Side-chain changes in a nanobody designed against a Citrobacter HAD family hydrolase

The target was a HAD family hydrolase from the Citrobacter freundii complex, or possibly one domain of it. The site spanned helices, strands and loops, and mixed hydrophobic side chains with charged ones. All structures and binding outcomes were computational predictions, and none was measured.

Target sequence: MKTVVYDLDGTISKINTFKAWIIFSLLYSFVVLNIRDVIKIIELIVGRVLKKIDRVSFKENLLKMQNNNNWKRPGTYFANFIIPIFLRKDMMSHQNFDFRLLATAAPAIYVLPFFEKYGYFTDVICTDFDQYGVFCETLADIKAKAVLARLNNIEIDLFYTDHSDDIPLAKYSRKIILVHPTEDTINKFKLADINIPYELY

Starting nanobody sequence: QVQLQESGGGLVQAGGSLRLSCAASGSLSDFLRMGWYRQAPGKEREFVAAIVSNGITVYADSVKGRFTISRDNAKNTVYLQMNSLKPEDTAVYYCAVTLKENYSLQYWGQGTQVTVSS

Co-folded model of the target and the binder:
Amino acid sequence: MKTVVYDLDGTISKINTFKAWIIFSLLYSFVVLNIRDVIKIIELIVGRVLKKIDRVSFKENLLKMQNNNNWKRPGTYFANFIIPIFLRKDMMSHQNFDFRLLATAAPAIYVLPFFEKYGYFTDVICTDFDQYGVFCETLADIKAKAVLARLNNIEIDLFYTDHSDDIPLAKYSRKIILVHPTEDTINKFKLADINIPYELY
Amino acid sequence: QVQLQESGGGLVQAGGSLRLSCAASGSLSDFLRMGWYRQAPGKEREFVAAIVSNGITVYADSVKGRFTISRDNAKNTVYLQMNSLKPEDTAVYYCAVTLKENYSLQYWGQGTQVTVSS
């Protein structure tokens, strides 16, 4: 079984899709005249800018207010028409790999429709709420545990990532491709993982 | 919320064929991935085949070219056509489903015994 794993933001997407989602969410709310959602999104953005709420709380609160049928079509639209603008399509060229896993901290609201429409990945793990309504960000150790559980003893032959948050998962990979990494990310990979080969993209 | 019922297992001679079915009750309109796993006595459960909601299929190396996974959207049923069966294919076969709403969780059937005699 040949397995490739991809991160989304900064990796197969040239941009942070969640930041683009915030902008899209606000614009969509304006276009459909949902004043309640406009006010709520602005309040969250202001709270984050003024550092009254942290990154995780911002993400959780935005996604919680969007957890309804009104946001399914916007999520699908974003996945079908916005994300493709920013893809590094040449990177998704491992059709001969048996498992092609998308593993991302980006949220299910647009990641799941993207996964289905794009038609390359064989599986997906992304950020959502669990069965008890608890926010579960698929990041760092949580991402690594979720991926290893899903792969069920299948080795990771190749892992594409751009950020040091993925070092916990990278440690289980035979080869790593660092995608346009910062110097800080390169240094953290050197300190954490001397014996696993990596290449720059 | 989803109940899975496997059928089609049994005893077959080596070189023979079986067709397993996994019918889902409840709502499968939102399934992400359906698959088959197997567990032989004293061994860990292993992946056999899967079909993704977008139509992509995946097979373990040990079954490629012999097994075919397919689905019937109208019946909410996934099939595993097993050809050229070998004694090594003897196991309990489990159907598993991943839903979009709870994609980190898998729902499992009770399993169906497949026994391949030499």

Residues were numbered sequentially along each chain, without an antibody numbering scheme. Each trial was built on and compared with the template, the best design up to that point.

Trial 1 introduced V58F in CDR2, and predicted binding was stronger. The valine had rested against target D98, F99 and T122. In a shifted pose, the phenylalanine lay along the target loop from G119 to T122, which probably suited its broad ring. Binder E44 lost a hydrogen bond to target N153 but met I154, and binder F47 reached target D98. V58F was carried forward.

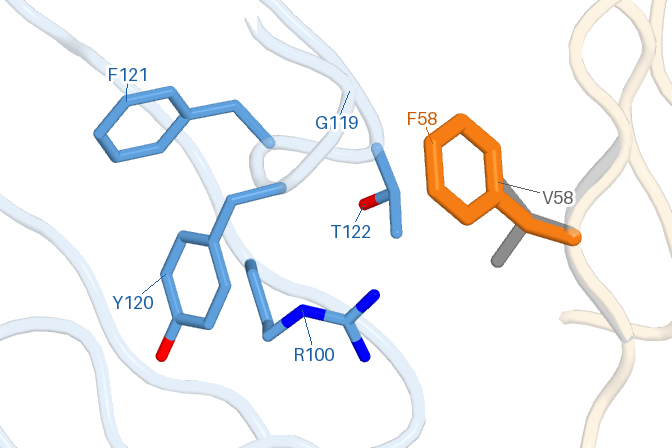
V58F near target R100 and G119 to T122, with the old binder laid onto the new pose (old side chain gray, new orange, target residues blue). Throughout, dashed lines are the polar contacts of just the one model drawn; some don't hold up in repeat predictions, and the text doesn't count them.

In trial 2, V52P in CDR2 made the modelled interface deteriorate sharply. The valine had touched target F115 and E116, whereas proline kept F115 and traded E116 for T122. Proline lacks a backbone NH and restricts the chain, so it may have distorted CDR2.

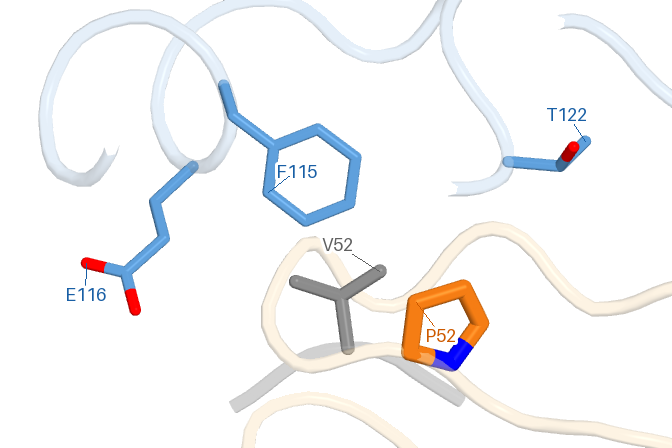
V52P with target F115, E116 and T122.

With S53P in trial 3, predicted affinity fell steeply. This CDR2 serine had formed a hydrogen bond to target E116, and the variant could not be placed reliably on the target. Both the missing hydroxyl and the constrained backbone may have contributed.

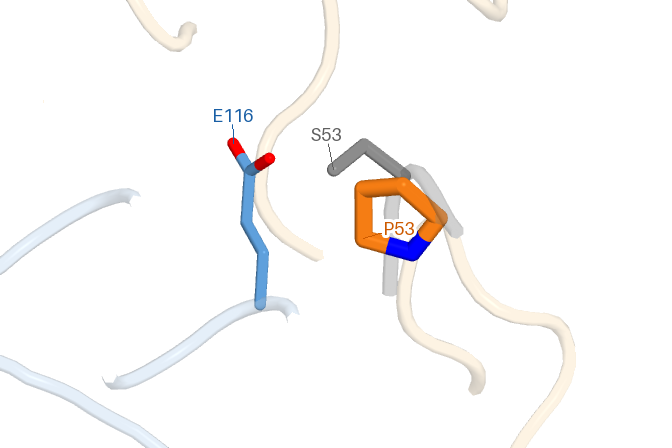
S53P beside target E116.

Trial 4 tested S104N in CDR3, and the modelled interface improved. Asparagine preserved the serine's backbone hydrogen bond to target R150 and added one to the backbone of target C126, plausibly because its amide reached farther than the hydroxyl. S104N joined V58F in the template.

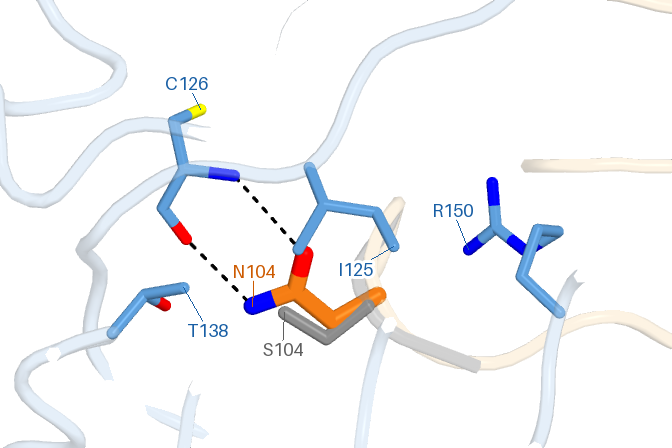
S104N among target I125, C126, T138 and R150.

The CDR2 change N54H, in trial 5, was predicted to diminish binding greatly. Asparagine had hydrogen-bonded to the backbone of target E116. Histidine bonded instead to the backbone of target F121 and lay against F115 and G119. The pose moved, and binder R33 lost its hydrogen bond to the target T122 backbone, suggesting that accommodating the ring cost more than it gained.

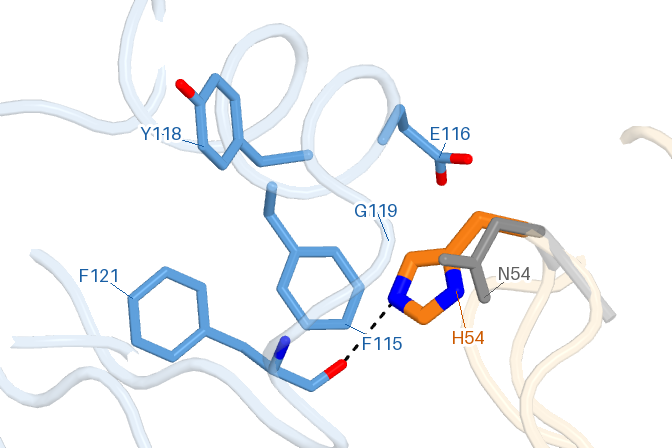
N54H with target F115, E116, Y118, G119 and F121, the old binder laid onto the new pose.

Trial 6 combined R33K/I56V, and predicted binding was much weaker. In CDR1, lysine retained the salt bridge to target D123 but lacked arginine's packing against that residue and its bond to the T122 backbone. In CDR2, valine contacted target G119, which isoleucine had only grazed. Loss of the branched guanidinium group was a plausible cause, although the changes were not separated.

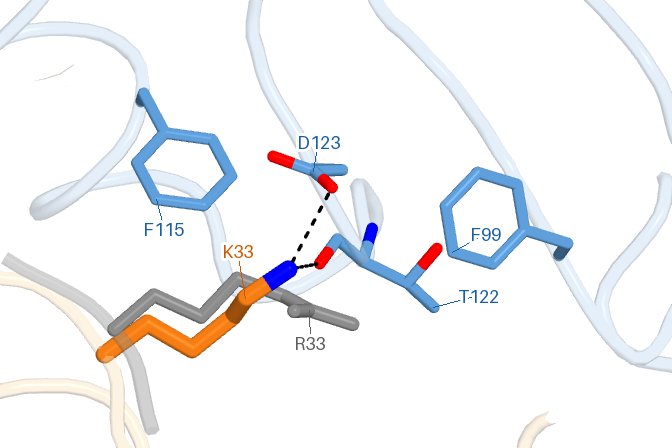
R33K with target F99, F115, T122 and D123.

Predicted affinity fell with F58I in trial 7. The pose shifted, and isoleucine sat against target D98, F99 and T122, giving up the ring's contacts with G119 to F121. Hydrophobic character alone was apparently insufficient to hold that loop.

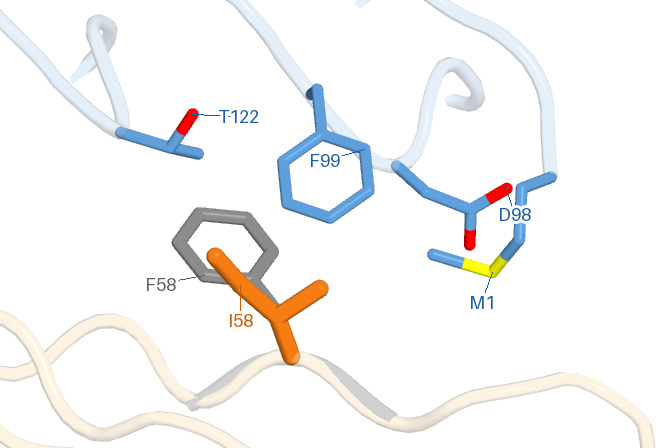
F58I with target M1, D98, F99 and T122, the old binder laid onto the new pose.

In trial 8, the predicted effect of R33D was strongly negative. No dependable binding pose emerged. The change removed arginine's bonds to target T122 and D123 and would have put a negative charge near the acidic D123, probably turning attraction into repulsion.

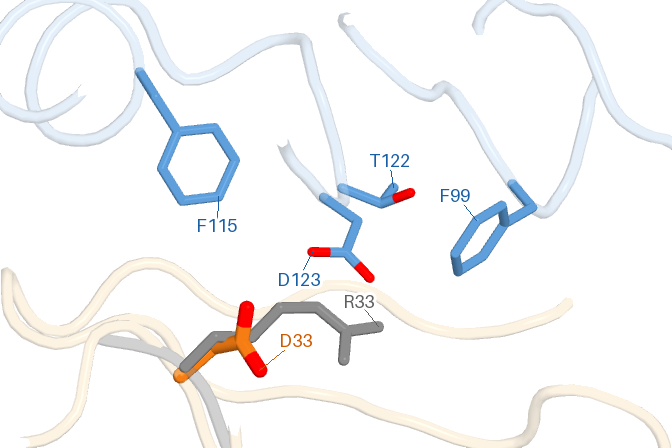
R33D with target F99, F115, T122 and D123, the variant laid onto the earlier design's pose.

Trial 9 paired S53R/Y107L and left predicted binding essentially unchanged. Arginine replaced serine's hydrogen bond to target E116 with packing and a salt bridge, but binder K100 lost its own bridge to E116, so the effects may have cancelled. Binder Y107 had only brushed target Q131, and leucine made no consistent contact. Neither change was kept.

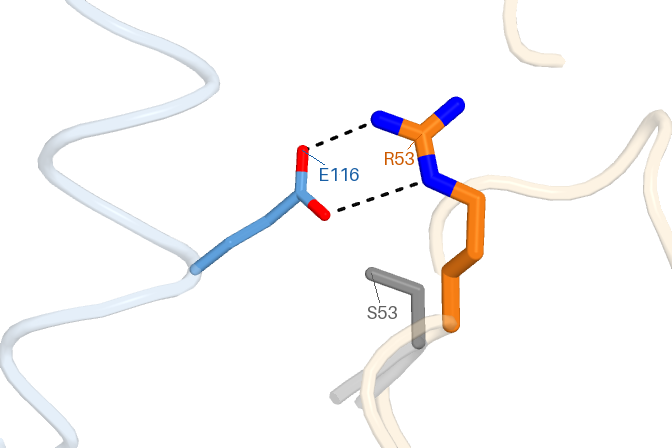
S53R beside target E116.

After R33S in trial 10, the modelled interface deteriorated markedly. Serine scarcely reached target D123 and made neither arginine's salt bridge nor its bond to the T122 backbone. Because serine is neutral, this suggested that losing those interactions was costly even without repulsion.

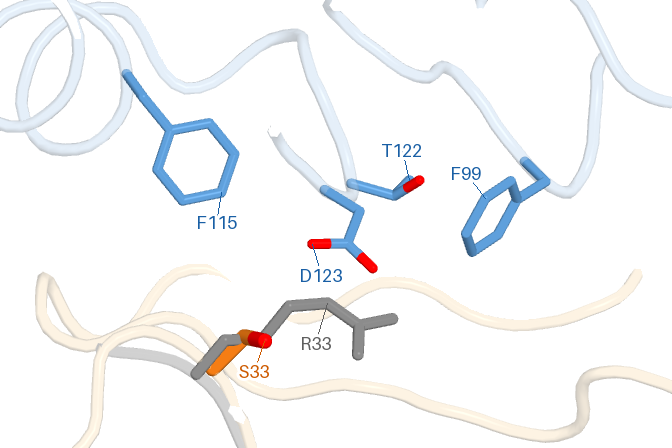
R33S with target F99, F115, T122 and D123.

Trial 11 made L32V in CDR1, and predicted affinity fell substantially. Leucine had lain against target F115 and E116, while valine touched L112 and F115. Binder Y103 also lost a hydrogen bond to the target D128 backbone. The longer leucine may have fitted this target helix better.

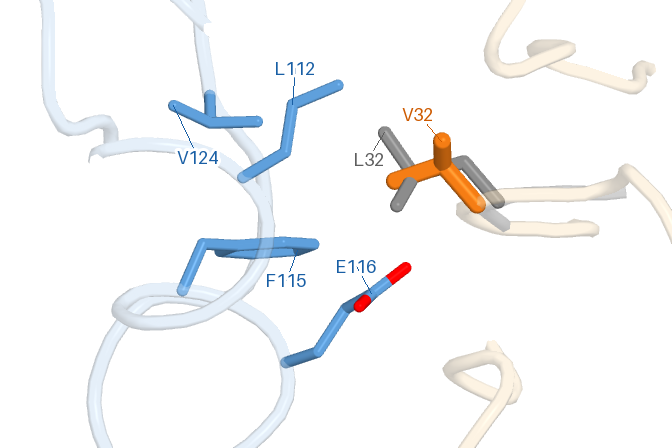
L32V with target L112, F115, E116 and V124.

The reversion F58V in trial 12 gave much weaker predicted binding. As the pose shifted, valine returned to target D98, F99 and T122, leaving G119 to F121, and binder R33 lost its bond to the target T122 backbone. The ring thus seemed to help orient the whole nanobody.

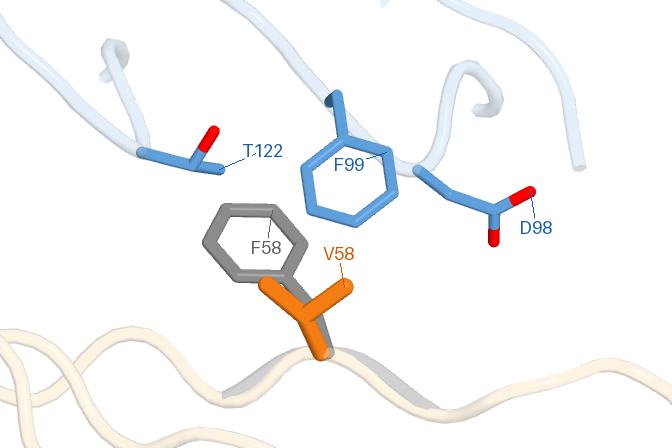
F58V with target D98, F99 and T122, the old binder laid onto the new pose.

In trial 13, F58T was predicted to diminish binding severely. Threonine touched only target D98 in place of the G119 to T122 loop, and in the altered pose binder F47 parted from target D98 and F99. A small polar residue appeared unable to replace the aromatic surface.

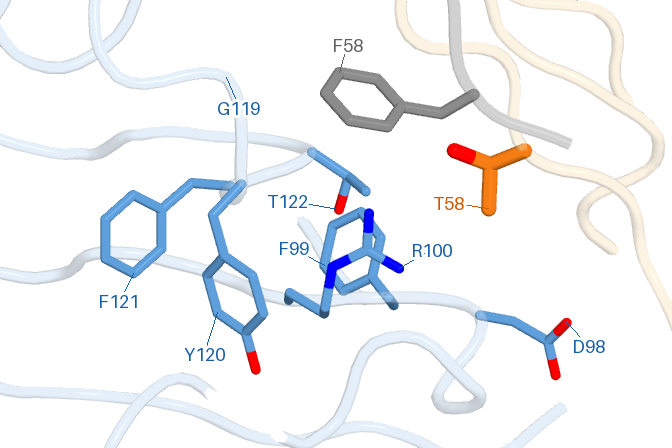
F58T with target D98 to R100 and G119 to T122.

Trial 14 introduced L32A/K100Y, with a strongly negative predicted effect. The changes removed the CDR1 leucine that met target F115 and E116 and the CDR3 charge that paired with E116. The variant's placement was too uncertain to assign contacts, and neither change could be singled out.

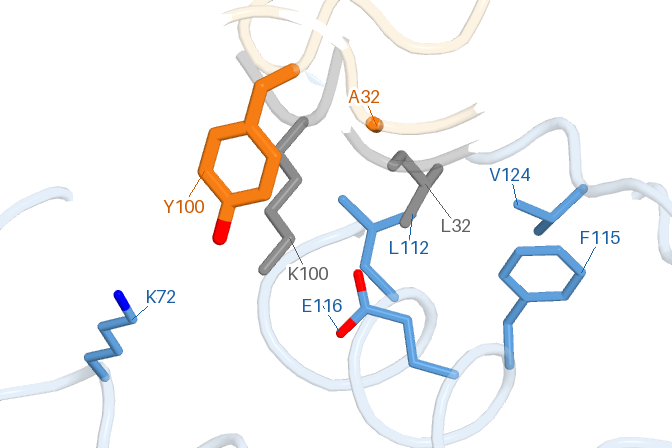
L32A/K100Y with target K72, L112, F115, E116 and V124.

With V52I/Y103P in trial 15, predicted affinity rose sharply. Isoleucine retained valine's contacts with target F115 and E116. In CDR3, proline gave up tyrosine's contact with target A108 and its hydrogen bonds to the backbone of C126 to D128, yet still lay against L112, C126 and D128 and kept a backbone bond to R150. Neighbouring binder N104 gained contact with target I125 and a hydrogen bond to T138. Proline may have set the loop in a favorable shape, and isoleucine may have filled space better, but their contributions were not isolated. Both were kept.

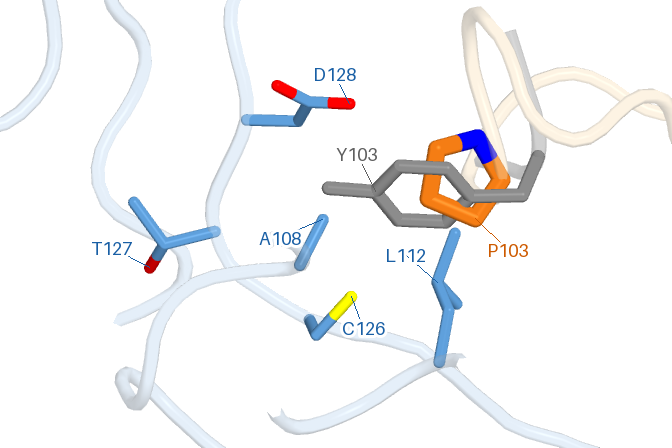
Y103P with target A108, L112 and C126 to D128.

The best design overall carried V52I/V58F/Y103P/S104N. Its interface was modelled with confidence, and its predicted binding was much stronger than that of the starting nanobody.

Final sequence: QVQLQESGGGLVQAGGSLRLSCAASGSLSDFLRMGWYRQAPGKEREFVAAIISNGITFYADSVKGRFTISRDNAKNTVYLQMNSLKPEDTAVYYCAVTLKENPNLQYWGQGTQVTVSS

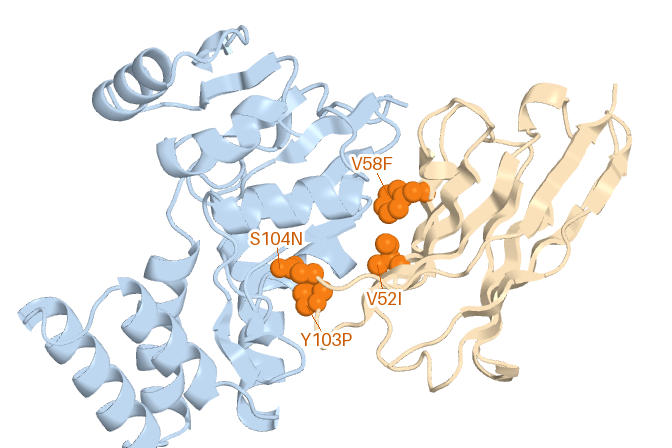
The final complex, with the target pale blue, the binder pale orange and side chains differing from the start as orange spheres.

Taken together, the predictions favored an aromatic ring at binder position 58 against the target G119 to T122 loop, and arginine at 33 to engage both target D123 and the T122 backbone. Around target F115 and E116, they favored leucine at binder position 32, a branched aliphatic residue at 52 and hydrogen-bond donors at 53 and 54, with a positive charge nearby. In CDR3, they favored asparagine at 104 to reach the target C126 backbone, and proline at 103, at least alongside isoleucine at 52. They argued against proline at 52 or 53, histidine at 54, shorter side chains at 32, small or acidic ones at 33, and smaller, nonaromatic ones at 58.